# Shaping a minibinder for a Solimonas fluminis protein

Our target is a replication-associated ORF2/G2P domain-containing protein from Solimonas fluminis, or possibly one domain of it. The site spans helices, strands and loops, with charged residues bordering a nonpolar patch.

Here is the target: MLRAWVDFLVDTDLPIFATLTFRRPVTQRTALRSFREMIDFTNRKLYGTRCWKKPNLLLRWAVVVERGVEGLLHVHALLDAPERDLVLATRHLERVWRKYQGIAQIGPVRSSERCVRYLCKTLPQDGQVELSRNLKKFPK

And here is our starting binder, 91 residues long: MSELAKIEKKVEKAADRVSTYITAGAPGKKKKVKREVRKVLKIIRSKRKKSKSSSARRALRRLRFMILSQAFKNGIDIDDDDDDDDDDDDD

Here is the predicted structure of the unmutated complex.
């Protein structure tokens, strides 16, 4: 279970790592919705309001919501964009999150294994990974 | 020493130079910093074309992203990245 998630995400090799926080208490549903809204905004900035017509260009992502030390939710994500758009995508992601939600630390993955293990650290308890539709299905 | 470790060292060197030139604040030095970054990117591109390992090519993609991200944070825009590389077909 956990090993399969780690192996899958490492093999997928998503090059952007994000740690996103909230300045206020939110539910897990709201945290995931806020994350998806950030993704939607970024896709539209990169590819226009008709970005759904170019599904292979849309951001790919895996996200986990976890409870931080002070009880506020944190969002950790691995993301991918077309190579030419990686820097611009990171900037749009940071800008949107910082405007509405809280701290955004978004940048290149230095070690895929370390980032994946960090993202998956709460899964044995009661965590879950949500994947964008344009990632391959989780093999179990 | 692996191929990846050598490239990572060159990336660190380029990142240090970018930081140094930004700290100095001289406008004319932005062109020099751009030139140094493009040299490193050219090396990465060449090694990606020659590499037969998919994991090495993916790591080089990540290193390219790291360099571009560092340059951007220091106000150095390497938008069109190279003279002979055309990436505007998707627009």
């Amino acid at each position: 279970m956990l090993r399969a998630w780690v192996d899958f995400l490492v093999d997928t090799d998503l090059p952007i790592f994000a740690t996103l926080t909230f300045r206020r208490p939110v539910t897990q549903r709201t945290a995931l919705r806020s994350f998806r809204e950030m993704i939607d905004f970024t896709n539209r900035k990169l590819y226009g309001t008709r970005c759904w017509k170019k599904p292979n260009l849309l951001l790919r992502w895996a996200v986990v919501v976890e409870r931080g030390v002070e009880g506020l939710l944190h969002v950790h994500a691995l993301l991918d964009a077309p190579e030419r758009d990686l820097v611009l995508a990171t900037r749009h992601l940071e800008r949107v999150w910082r405007k509405y939600q809280g701290i955004a630390q978004i940048g290149p993955v230095r070690s895929s294994e370390r980032c994946v293990r960090y993202l998956c650290k709460t899964l044995p308890q009661d965590g879950q990974v949500e994947l964008s539709r344009n990632l391959k299905k989780f093999p179990k | 020493m692996s191929e990846l470790a050598k490239i990572e060292k060159k990336v660190e060197k380029a990142a240090d130079r970018v930081s140094t030139y930004i700290t100095a604040g001289a406008p004319g030095k932005k062109k020099k910093v751009k030139r140094e970054v493009r040299k490193v990117l050219k090396i990465i591109r060449s090694k990606r074309k020659k590499s037969k390992s998919s994991s090495a090519r993916r790591a080089l993609r990540r290193l390219r992203f790291m360099i571009l991200s560092q340059a951007f944070k220091n106000g150095i825009d390497i938008d069109d990245d190279d003279d002979d590389d055309d990436d505007d077909d998707d627009d």

Every structure and outcome we discuss is computed rather than measured.

At the start, the binder mainly uses its third helix. Its F65 rests against target P15, I16, L86, V87 and P108, with M66, S69 and F72 alongside. Binder R58 and R62 form salt bridges to target D13, R61 to target D80, and R48 and R64 to target E83. Each step modifies the best design so far, which we call the baseline.

## 1. F65I and F72Y

We begin with F65I and F72Y, and the predicted effect is negative. Both original rings touch target V87, but the variant cannot be placed reliably, so we cannot tell which change matters. We keep neither.

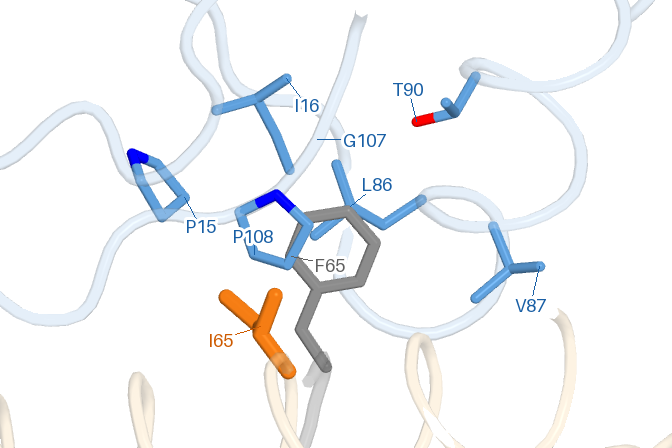
F65I near target P15, I16, L86, V87 and P108, with the old side chain gray, the new one orange and target residues blue. In every panel, a dashed line is a polar contact in that particular model; only those that persist from model to model count as bonds in the text.

## 2. D80L

Changing the binder's loop with D80L is about neutral by the score. The aspartate has no stable partner, while leucine leans on target R84. That contact brings no clear benefit, so the baseline stays.

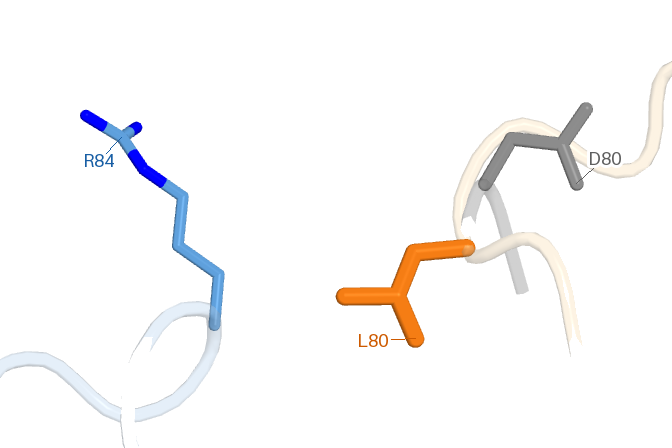
Binder D80L beside target R84.

## 3. F72N

With F72N, the design is superior by the score and becomes our baseline. On helix 3, phenylalanine touches target V87 and R91, whereas asparagine keeps only V87. A smaller, polar residue may suit this edge of the patch, though the contacts alone do not explain the gain.

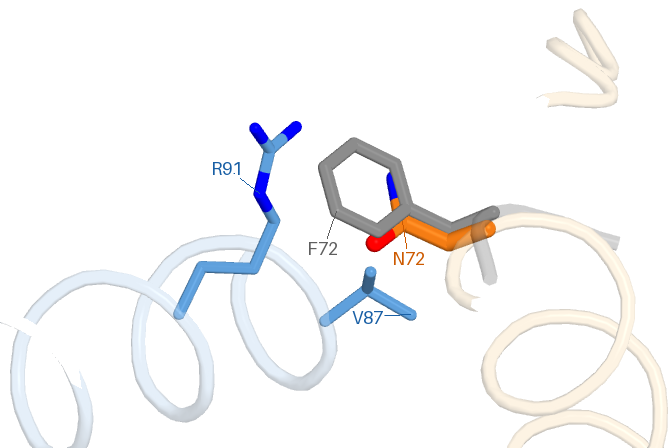
F72N with target V87 and R91.

## 4. L68I

Next comes L68I, which is inferior by the score. Either side chain only grazes target V87, but binder R64 loses its packing against target E83, and N72 against V87. Perhaps isoleucine, branching close to the backbone, disturbs how helix 3 sits. Leucine stays.

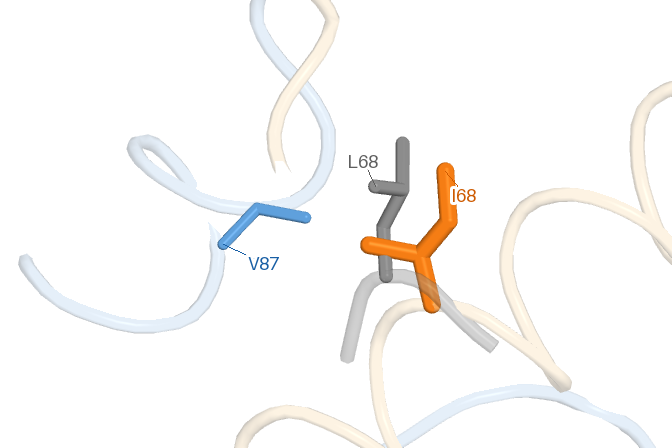
L68I next to target V87.

## 5. R61K and F65D

For R61K with F65D, the predicted effect is strongly negative, and we discard both. In the baseline, binder R61 pairs with target D80 and hydrogen-bonds to the backbone of target A81, while F65 covers the nonpolar patch. The variant has no dependable pose. Burying aspartate is plausibly costly, but the lysine could contribute too.

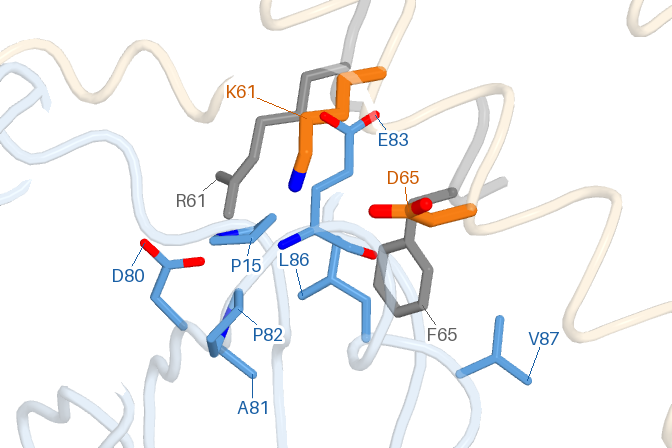
F65D and R61K laid onto the earlier design's pose, near target P15, D80, A81, E83, L86 and V87.

## 6. R58E and R64K

Combining R58E and R64K gives a design inferior by the score. Binder position 58 trades its salt bridge with target D13 for a likely repulsion between acids. Binder K64 still pairs with target E83, without arginine's packing. Charge reversal looks the likelier cause, though this step cannot separate them. Neither is retained.

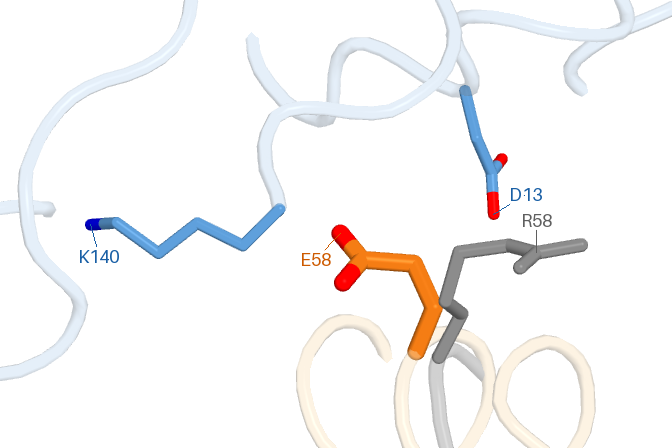
R58E with target D13 and K140.

## 7. S54K

S54K has essentially no predicted effect. Neither residue at this helix 3 position holds a target contact. Binder R58 gains a hydrogen bond to the backbone of target D11, but the baseline stands.

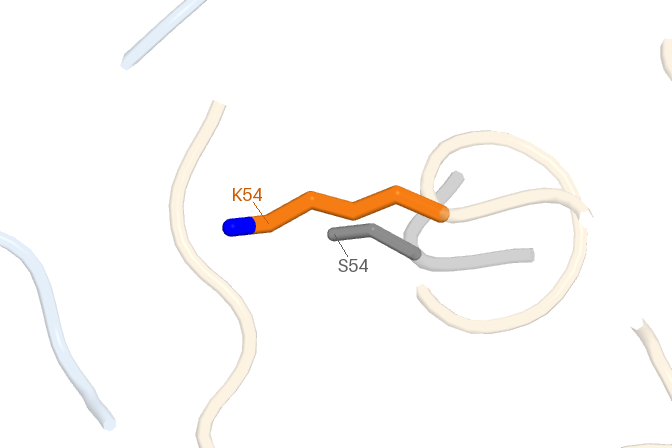
S54K, with no target residue close enough to draw.

## 8. R64H and K73M

Now take R64H with K73M: the result is far inferior by the score. Baseline R64 pairs with target E83, and K73 just brushes target I106. Histidine, shorter and mostly uncharged, may not sustain the salt bridge, but without a reliable pose that remains a guess. We drop both.

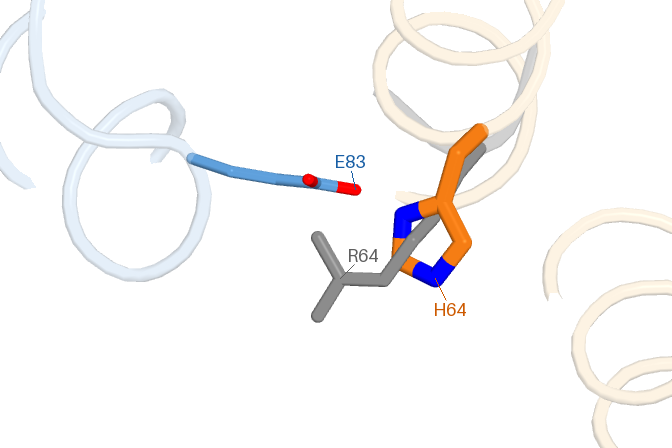
R64H beside target E83.

## 9. R58D and L68Y

The predicted effect of R58D plus L68Y is strongly negative, so neither survives. An acid replaces a partner of target D13, and a bulky ring replaces a leucine that skims target V87. Repulsion or crowding could be responsible; the variant's placement is too uncertain to say.

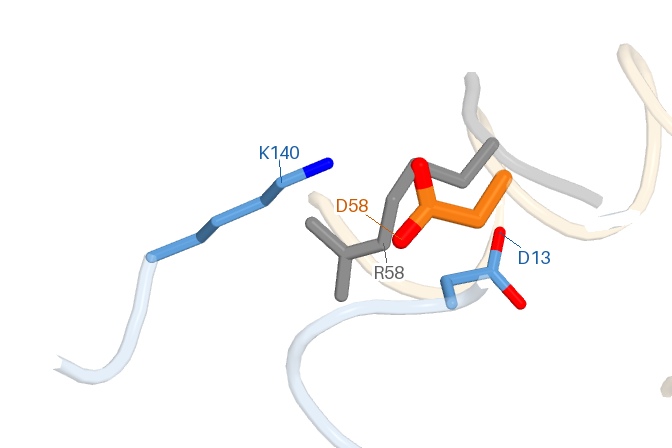
R58D with target D13 and K140.

## 10. L4R and S69F

The predicted effect of L4R plus S69F is strongly positive, and both enter the baseline. On helix 3, serine touches only target P108, while phenylalanine also reaches T90 and G107. On helix 1, arginine meets target V10, where leucine has no lasting contact. Binder E8 also gains hydrogen bonds to target S111 and the S112 backbone.

The ring appears to extend the packed surface while helix 1 widens the interface. Because the changes arrive together, they share the credit.

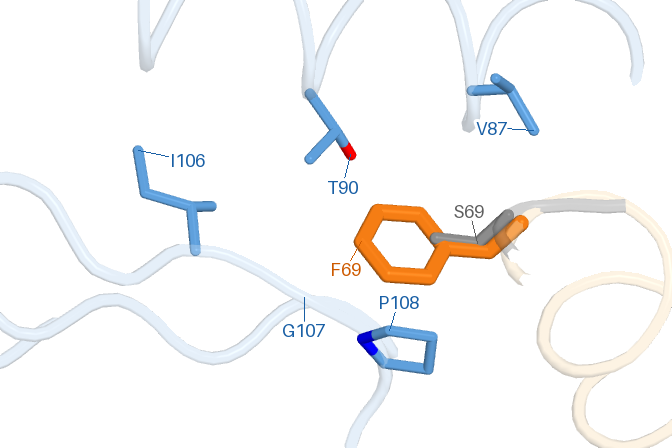
S69F among target V87, T90, I106, G107 and P108.

## 11. E8D and E12I

Together, E8D and E12I are inferior by the score. Binder E8 engages target S111 and S112, and E12 forms salt bridges with target R110 and R114; neither replacement holds a contact. Binder R4 also leaves target V10, and D16 loses its bridge to target R110. Aspartate probably lacks the reach, and isoleucine has no charge. We keep the glutamates.

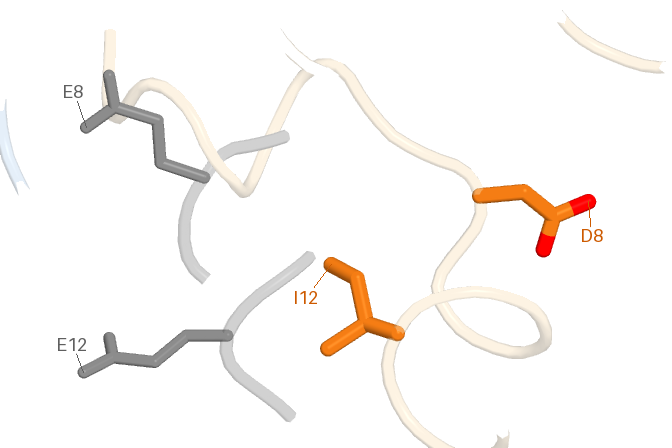
E8D and E12I, with the old binder laid onto the new pose and no target residue near enough to draw.

## 12. F65I

On its own, F65I has a negative predicted effect. Isoleucine keeps target P15 and L86 but gives up I16, V87 and P108. Binder F69 picks up target I16 and L86 while losing G107, apparently without making up for the missing ring. F65 stays.

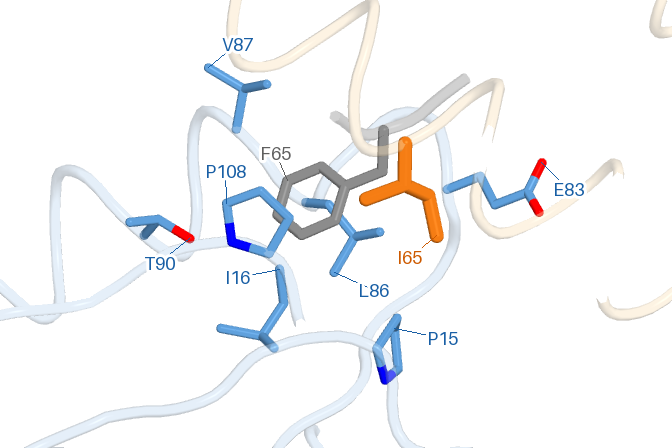
F65I amid target P15, I16, L86, V87 and P108.

## 13. K50A

K50A comes out about level with the baseline. Neither lysine nor alanine at this helix 2 position steadily engages the target, and we leave the change behind.

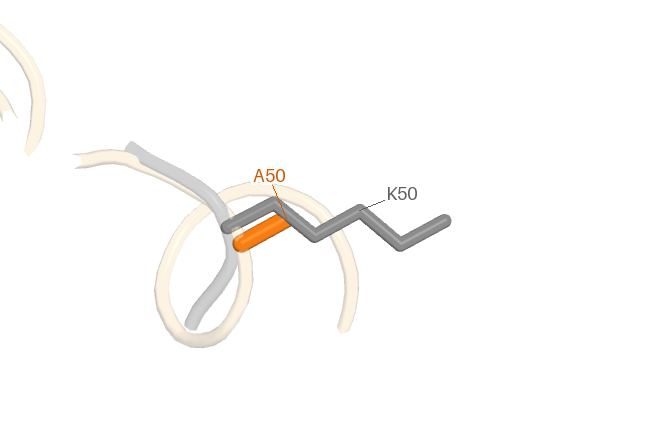
K50A, with no target residue within drawing range.

## 14. S54K and D77P

Pairing S54K with D77P makes little predicted difference. These helix and loop positions lack stable target contacts before and after. The bond from binder R58 to the target D11 backbone reappears, again without evident benefit, and neither change is adopted.

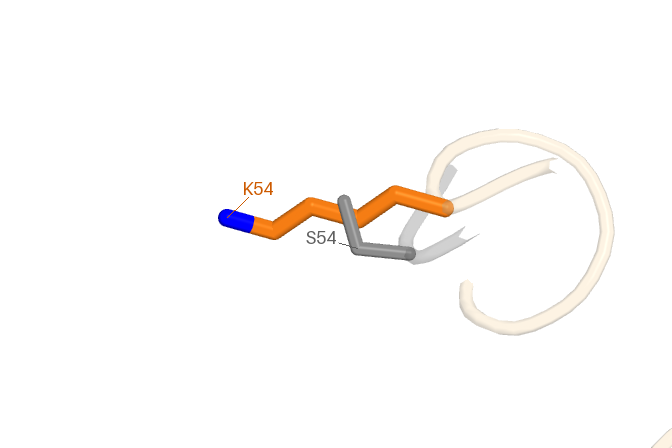
S54K, with no target residue near enough to show.

## 15. F65S and M66A

With F65S and M66A, the design is far inferior by the score and has no trustworthy pose. Baseline F65 covers the nonpolar patch, and M66 lies against target P108 and R110. Shrinking both presumably removes much of the central packing, so we keep the originals.

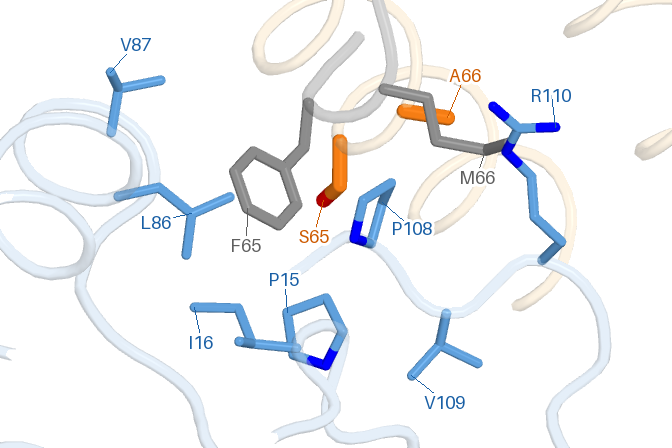
F65S and M66A facing target P15, I16, L86, V87, P108 and R110.

## 16. R4Q and L68I

R4Q with L68I has a negative predicted effect and is set aside. Glutamine loses target V10. Isoleucine now packs against target V87, but binder N72 loses that contact, and binder E12 its bridge to target R110. Since L68I is unfavorable alone in step 4, we cannot assign this loss to R4Q.

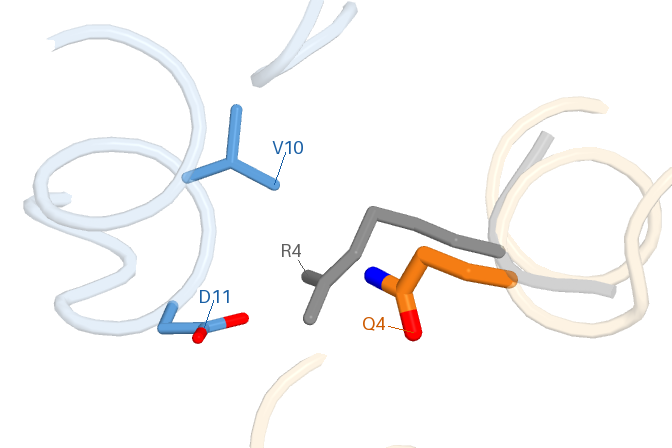
R4Q near target V10 and D11.

## 17. F65M

The single change F65M is far inferior by the score. Like isoleucine, methionine retains only target P15 and L86, and binder R61 loses its contacts with target A81 and E83. Being nonpolar seems insufficient without the broad, flat ring, which we keep. The contacts do not clearly explain why methionine fares worse than isoleucine.

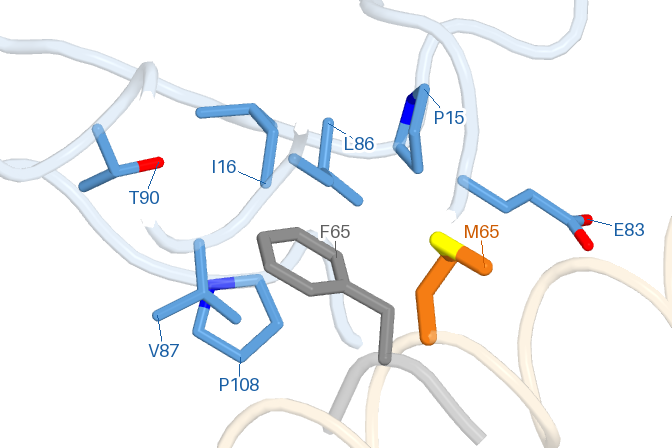
F65M among target P15, I16, E83, L86, V87 and P108.

## 18. R64K

By itself, R64K is roughly neutral by the score, and we stay with arginine. Lysine preserves the salt bridge to target E83, which binder R61 now pairs with too. Charge seems sufficient here, pointing toward R58E as the problem in step 6, although the baseline differs.

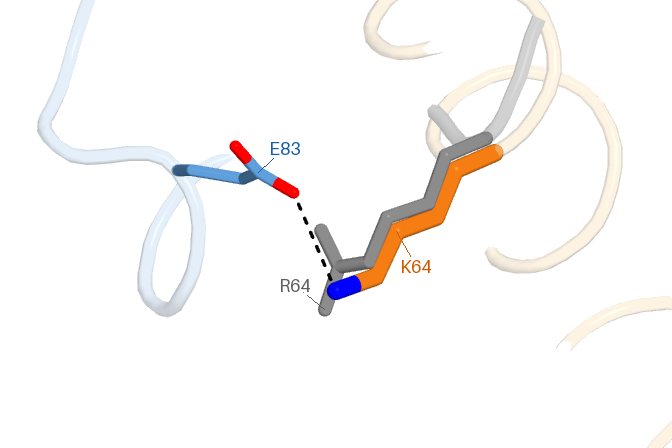
R64K beside target E83.

## 19. D81S

D81S leaves the prediction about even and is not carried forward. Neither loop residue has a stable target partner. Elsewhere, binder R64 gains a hydrogen bond to the target E83 backbone, while binder E8 loses target S111.

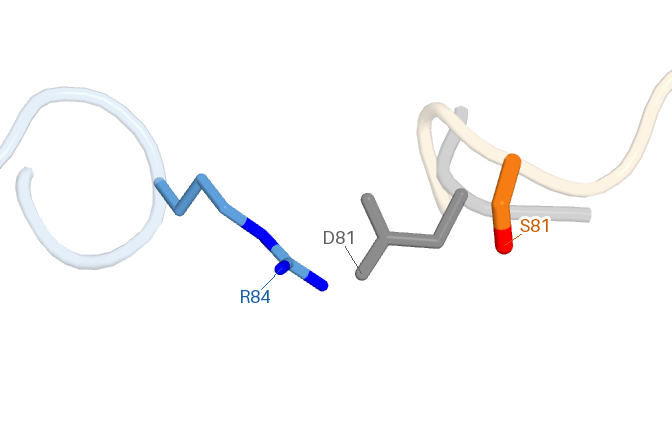
D81S near target R84.

## What this target wants

Our best design carries L4R, S69F and F72N. It is far superior to the start by the score, and its interface is predicted with confidence.

Here is its sequence: MSERAKIEKKVEKAADRVSTYITAGAPGKKKKVKREVRKVLKIIRSKRKKSKSSSARRALRRLRFMILFQANKNGIDIDDDDDDDDDDDDD

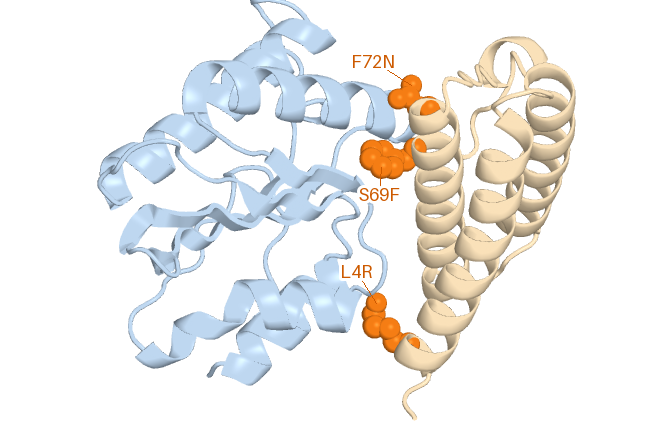
The final complex, with the target pale blue, the binder pale orange and the side chains changed by L4R, S69F and F72N as orange spheres.

The predictions favor phenylalanine at binder position 65, covering target P15, I16, L86, V87 and P108. Around it sit M66 and F69, with leucine preferred to isoleucine at 68 and asparagine to phenylalanine at 72.

They also favor complementary charges around that center. Binder R58 and R62 face target D13, R61 faces target D80, and R48 and either arginine or lysine at 64 face target E83. On helix 1, R4, favored jointly with F69, meets target V10, while binder E8, E12 and D16 engage the target stretch from R110 to R114.

The predictions argue against replacing the ring at 65, putting an acid opposite target D13, or giving up E8 and E12 together. The changes tried at binder positions 50, 54, 77, 80 and 81 offer little predicted gain.